Designing a minibinder against a DUF4286 family protein

How can a small helical protein grip a surface that is part grease and part charge? This site, on a DUF4286 family protein from the Bacteroidota/Chlorobiota group, offered a helix bearing alanine, leucine and isoleucine, bordered by acidic and basic side chains. A binder had to cover the nonpolar stretch without leaving the polar groups stranded. Every structure and binding effect described here was a computational prediction, not a measurement.

The target: MIYEVTVRVESHRNGDWVMWIHPHVSRVLATGCFHKATVEQALTNEPADIYEYVIRYSFCHLNDFYRYERDHAAAMRLEGIQFFGNAISATRRLLKQIS

The starting 90-residue binder: SAEQRRLDRFESALDDLAVAARTIRRRIEARRRLAAARPLYRLFRGIVALFRRQIDAVENDSEQMRRLKRAIERLERDVEELREMLDALD

In silico complex, binder last:
């Protein structure tokens, strides 16, 4: 199962975000709720002043995600807001592999 | 527009802050995970102060901007209420 986070980053903060995202993902993995993460840049259909990224966190059971949401999610979301303020936005969804 | 997209991002971030305020309140009221509530509260307080400064710097008088000002004012009241609740635990 995948917890997918789509992040849109203003171009003037993009360099900061690319450097920041790796230690941030490590902190999310350190919660023990997810066993793998990938970060990918979207290459199509973005305004010139916006970069789009997709972070995928893998987990085995819904209870792992519920534990993340209960115990860690607020702190992790606030980390991004603290550093980037209104220069980023995020949307989130859960995905299940069906093939 | 670029300014419209920036204000939309402000609004999204303020919604996340409102969720954080409810999480902190719930932990204090339940007396559950209190050791984690104070660091989360301090982080929340710092971000609200940052956003107040950023919102005050925007020269815009739209309805969206007035909504953002009301939202940040509500969050500032949450900061004070949560502080009082944490202080009452001593």
């Amino acid at each position: 199962m995948i917890y997918e986070v789509t992040v849109r980053v203003e171009s003037h903060r993009n360099g900061d975000w690319v450097m920041w995202i790796h230690p941030h993902v490590s902190r999310v993995l350190a919660t023990g709720c997810f066993h793998k993460a990938t970060v990918e840049q979207a290459l199509t259909n973005e305004p010139a002043d916006i970069y789009e990224y997709v972070i995928r966190y893998s987990f085995c059971h819904l209870n792992d995600f519920y534990r993340y949401e209960r115990d860690h999610a607020a702190a992790m979301r606030l980390e991004g807001i603290q550093f980037f303020g209104n220069a980023i936005s995020a949307t989130r969804r859960l995905l299940k592999q069906i093939s | 527009s670029a300014e419209q997209r920036r204000l939309d991002r402000f609004e999204s971030a303020l919604d996340d802050l409102a969720v954080a305020a409810r999480t902190i309140r719930r932990r204090i009221e339940a007396r559950r995970r209190l050791a984690a509530a104070r660091p989360l509260y301090r982080l929340f307080r710092g971000i609200v102060a940052l956003f107040r400064r950023q919102i005050d710097a925007v020269e815009n008088d739209s309805e969206q901007m007035r909504r953002l000002k009301r939202a940040i004012e509500r969050l500032e009241r949450d900061v004070e209420e949560l502080r009082e609740m944490l202080d009452a635990l001593d």

The binder's first two helices initially lay against the target's Ala74, Leu78 and Ile81, with arginines reaching its Glu10, Asp49 and Asp71. Each variant was compared with the parent sequence, the best design up to that point.

1. Predicted binding after Leu43 to Ile remained comparable. On the binder's second helix, leucine had touched the target's Leu78 and Gln82, whereas isoleucine kept only Leu78. A similar nonpolar side chain apparently sufficed, and the parent sequence stayed.

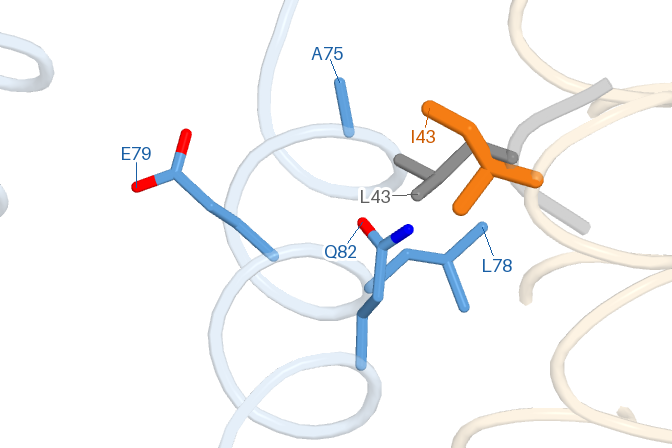
Leu43 to Ile near the target's Leu78 and Gln82, with the old side chain gray, the new one orange and target residues blue. The close-ups each come from a single predicted structure, whose polar contacts are dashed; some don't hold up in repeat predictions, and the text doesn't count them.

2. All told, the variant with Phe10 to Gln and Ala13 to Phe was predicted to bind more weakly. In the first helix, Phe10 had rested against the target's Asn86, and Ala13 had grazed its Ile81. The variant could not be placed reliably, so lost aromatic contact and added bulk both remained possible causes. It was dropped.

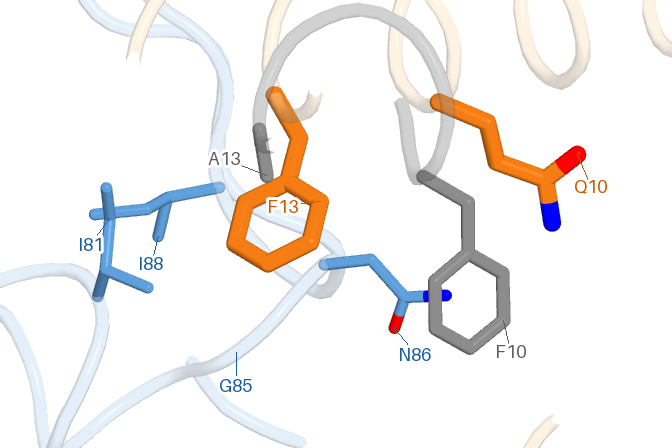
Phe10 to Gln and Ala13 to Phe, with the target's Ile81, Gly85 and Asn86.

3. Ile47 to Leu with Phe51 to Gln made for a better predicted binder. Leu47, on the second helix, preserved the contacts with the target's Leu78, Ile81 and Gln82. Gln51 exchanged the ring's contacts with Ile81 and Gly85 for a hydrogen bond to the target's Asn86. The binder's Ala13 and Leu17 also settled against Ile81 and Leu78, respectively, suggesting a closer fit. Neither substitution could be credited alone, and both entered the parent sequence.

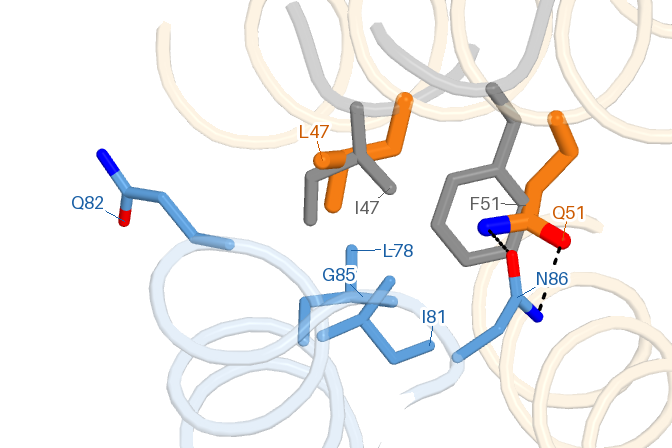
Ile47 to Leu and Phe51 to Gln, with the target's Leu78, Ile81, Gln82 and Asn86.

4. Modelled binding after Leu17 to Val and Leu47 to Tyr deteriorated sharply. Both leucines had met the target's Leu78, one from each helix. Shortening one and enlarging the other may have spoiled that fit, but no dependable arrangement emerged to show it. The leucines stayed.

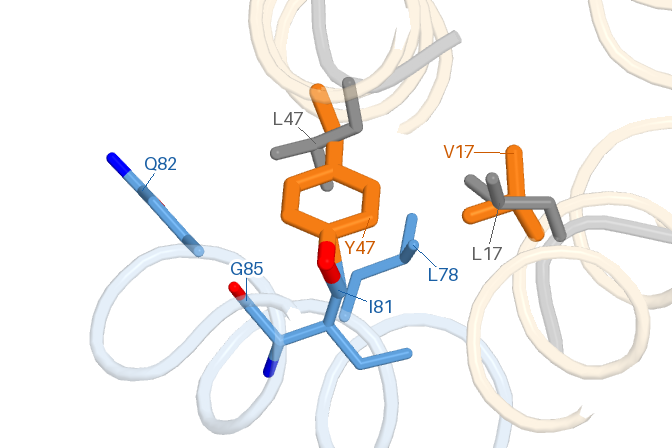
Leu17 to Val and Leu47 to Tyr, with the target's Leu78, Ile81 and Gln82.

5. The variant with Phe10 to Arg and Ala20 to Ser was expected to bind far more weakly and was discarded. Phe10 had contacted the target's Asn86, and Ala20 its Leu78. Both substitutions made nonpolar contact points polar, a plausible cost, although the variant's position on the target was uncertain.

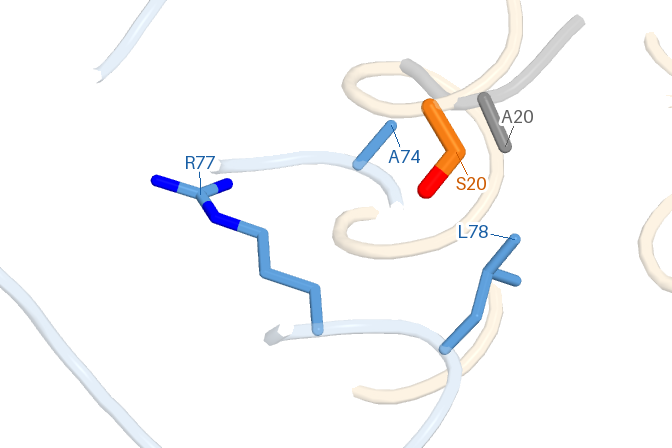
Ala20 to Ser, with the target's Ala74, Arg77 and Leu78.

6. Asp16 to Lys with Leu47 to Phe made for a much worse predicted binder. In the parent sequence, Asp16 formed salt bridges from the first helix to the target's Arg77 and Arg92. Lysine would bring like charges together, while phenylalanine might crowd the target's Leu78 and Ile81. No trustworthy complex resulted, and neither substitution was kept.

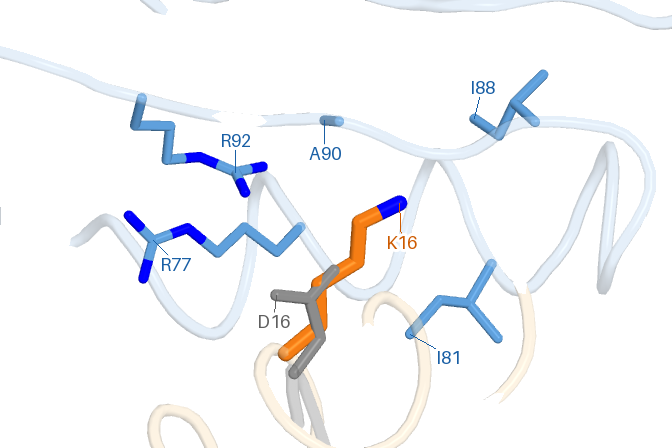
Asp16 to Lys, with the target's Arg77, Ile81 and Arg92.

7. Computed binding after Arg5 to Lys and Ala13 to Leu deteriorated. Arg5, early in the first helix, had touched the target's Pro47 and paired with its Asp49; lysine held neither. Leu13 reached beyond the target's Ile81 to Gly85 and Asn86, but the binder's Asp16 and Leu17 lost nonpolar contacts, perhaps because the extra bulk propped the helix away. The parent sequence stood.

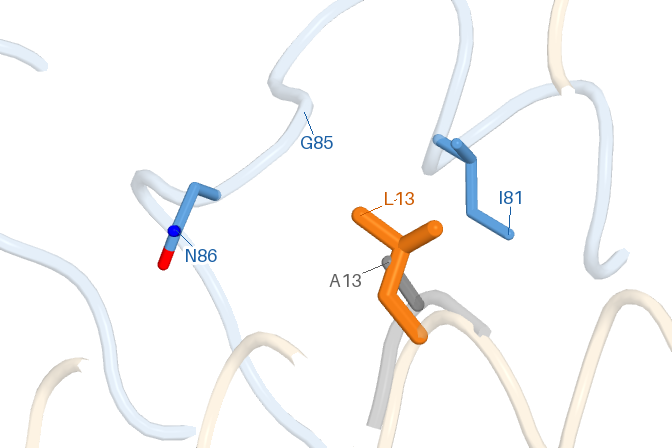
Ala13 to Leu, with the target's Ile81, Gly85 and Asn86.

8. The Asp16 to Asn variant was predicted to bind far more weakly. Asparagine is about the size of aspartate but neutral, so it cannot form salt bridges with the target's Arg77 and Arg92. The variant found no reliable placement. Because this substitution came alone, it argued strongly that the negative charge mattered, and Asp16 was retained.

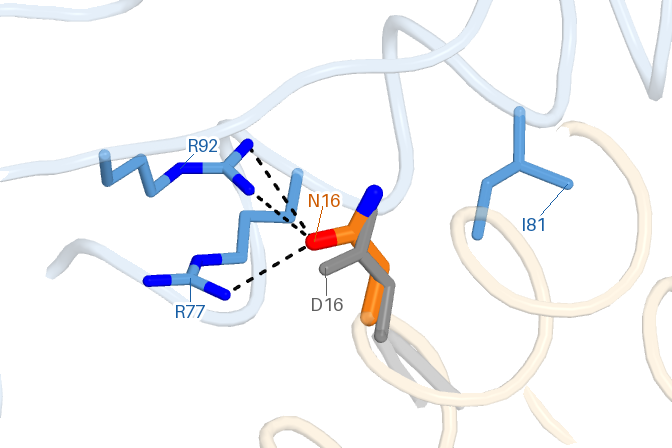
Asp16 to Asn, with the target's Arg77, Ile81 and Arg92.

9. Arg5 to Phe with Leu47 to Ala made for a worse binder in the prediction. Phe5 gave up the salt bridge to the target's Asp49 and only brushed its Arg8. Ala47 still met the target's Ile81 and Gln82 but fell short of Leu78. Although the binder's Leu40 gained contact there, its Ala13, Leu17 and Gln51 lost interactions, suggesting a looser interface. The pair was set aside.

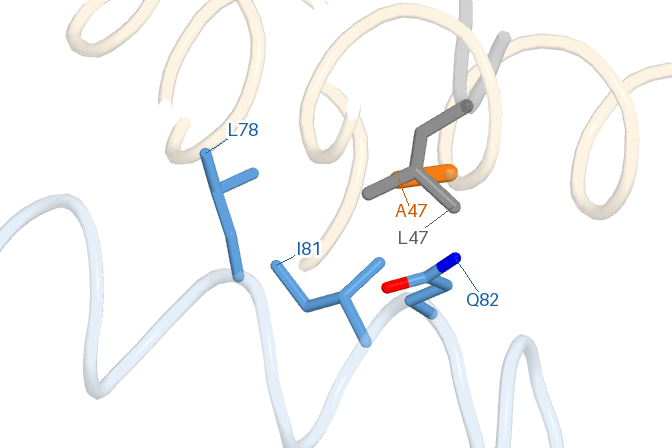
Leu47 to Ala, with the target's Leu78, Ile81 and Gln82.

10. Predicted binding after Leu43 to Asn deteriorated. Asparagine only skimmed the target's Leu78 and Gln82, where leucine had sat firmly, and the binder's Gln51 lost its hydrogen bond. Since isoleucine had been tolerated, this position appeared to need nonpolar bulk. Leu43 stayed.

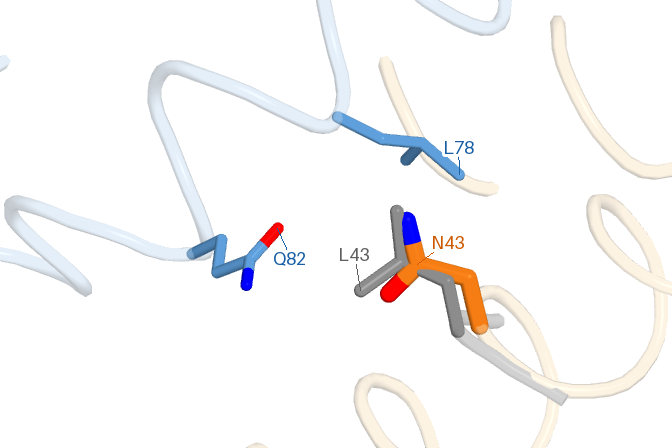
Leu43 to Asn, with the target's Leu78 and Gln82.

11. All told, the Val19 to Phe variant was predicted to bind far more strongly. From the first helix, valine had scarcely reached the target's Arg77. The ring spread across its Glu69, Ala73, Ala74 and Arg77, and the binder's Arg27 gained a hydrogen bond to the backbone of the target's Arg70. Small alanines leave room for a ring, and long charged side chains offer nonpolar stems, which probably explained the gain. This became the parent sequence.

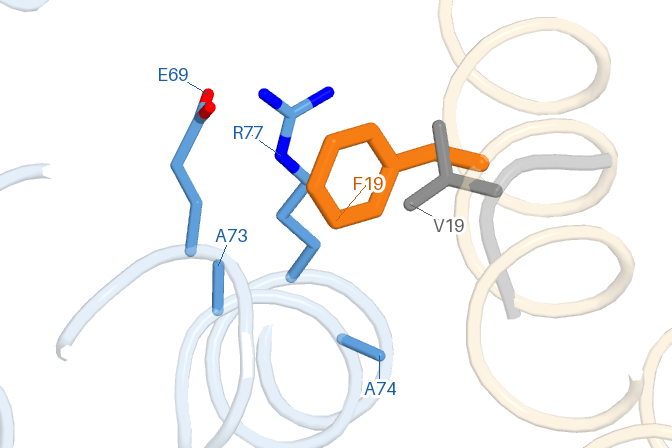
Val19 to Phe, with the target's Glu69, Ala73, Ala74 and Arg77.

12. Lys69 to Glu made for an essentially unchanged predicted binder. Neither residue, on the binder's third helix, engaged the target consistently, which likely explained why reversing the charge mattered so little. The substitution was not adopted.

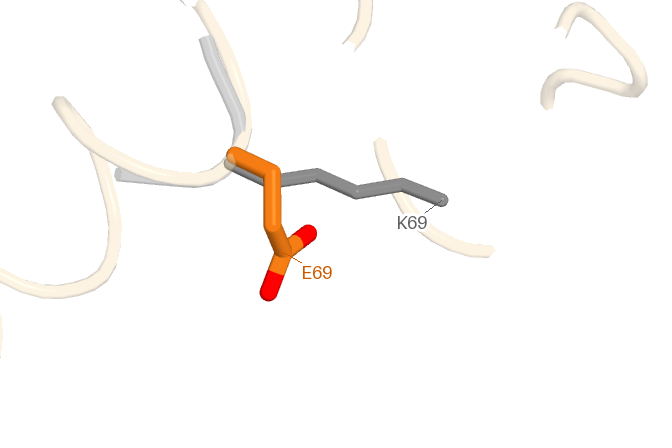
Lys69 to Glu, with no target residue close enough to be drawn.

13. Modelled binding after Phe10 to Trp and Gln54 to Arg deteriorated. Tryptophan kept the contact with the target's Asn86, and Arg54, on the second helix, remained marginal there, as glutamine had been. Farther off, the binder's Phe19 lost the target's Glu69. The local contacts did not explain the decline, and the parent sequence stayed.

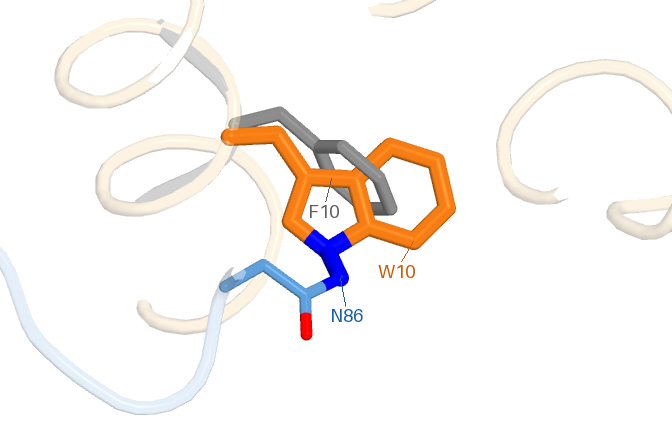
Phe10 to Trp, with the target's Asn86.

14. The Val58 to Ala variant was expected to bind about as well as the parent sequence. This binder loop position made no lasting contact with the target in either form. The binder's Ala13 slipped off the target's Ile81 without evident cost, and valine was kept.

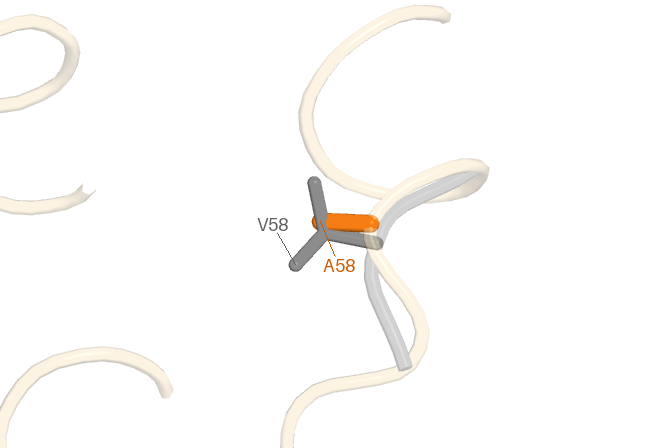
Val58 to Ala, with no target residue near enough to be shown.

15. Phe10 to Asn with Leu47 to Lys made for a much worse predicted binder. Asn10 hardly reached the target's Asn86. Lys47 touched its Ile81 and Gln82 but lost Leu78, and the binder's Ala13 and Leu17 also disengaged. A charge beside this nonpolar patch was probably costly, though the missing ring could have contributed. Both substitutions were rejected.

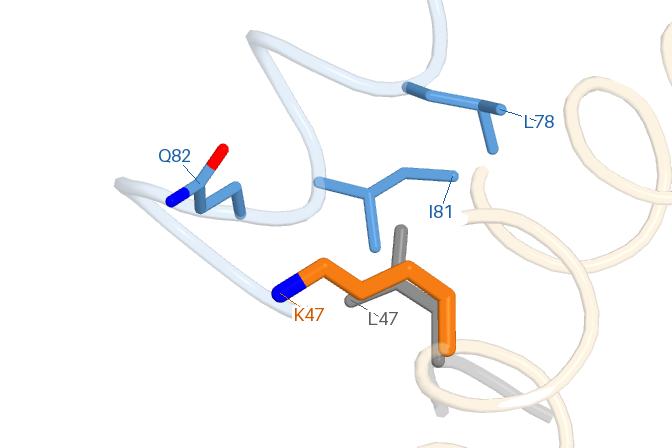
Leu47 to Lys, with the target's Leu78, Ile81 and Gln82.

16. Computed binding after Phe19 to Ile and Arg32 to Glu deteriorated steeply. Of the ring's partners, isoleucine kept only the target's Arg77, recalling the short reach of valine. In a binder loop, Arg32 had paired with the target's Asp71 despite lying near its like-charged Arg70; glutamate engaged neither. Either loss could have mattered, and the parent sequence was retained.

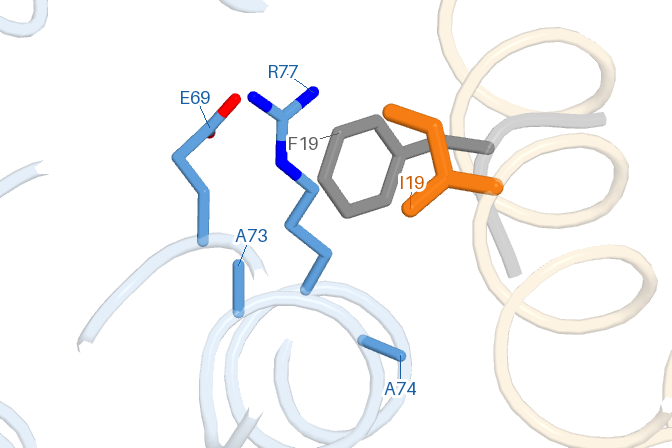
Phe19 to Ile, with the target's Glu69, Ala73, Ala74 and Arg77.

The best design was variant 11, carrying Val19 to Phe, Ile47 to Leu and Phe51 to Gln. It was predicted to bind far better than the starting design, with a confidently modelled interface.

Its sequence: SAEQRRLDRFESALDDLAFAARTIRRRIEARRRLAAARPLYRLFRGLVALQRRQIDAVENDSEQMRRLKRAIERLERDVEELREMLDALD

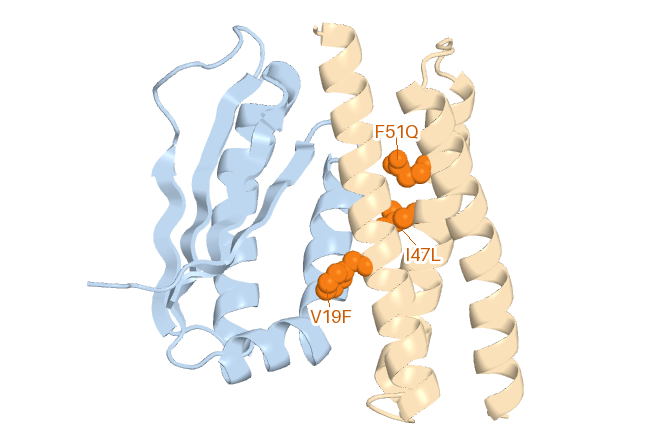
The whole final complex, with the target pale blue, the binder pale orange and side chains that differ from the start as orange spheres.

So what did this target want? The predictions most clearly favored a negative charge at binder position 16, facing the target's Arg77 and Arg92, and an aromatic ring at 19, over its Ala73 and Ala74. Around the target's Leu78 and Ile81, they favored leucine or isoleucine at binder position 43. On evidence from paired substitutions, they also favored leucines at 17 and 47 and small alanines at 13 and 20. At the edges, the preferred binder offered Phe10 and Gln51 to the target's Asn86, Arg5 to its Asp49, and Arg32 to its Asp71.

The predictions argued against neutralizing Asp16, shrinking Phe19, or placing polar groups against the target's Leu78. Every variant that replaced Arg5 or Phe10, or put a tiny, charged or aromatic residue at 47, also fared worse, though always with a second substitution sharing the possible blame.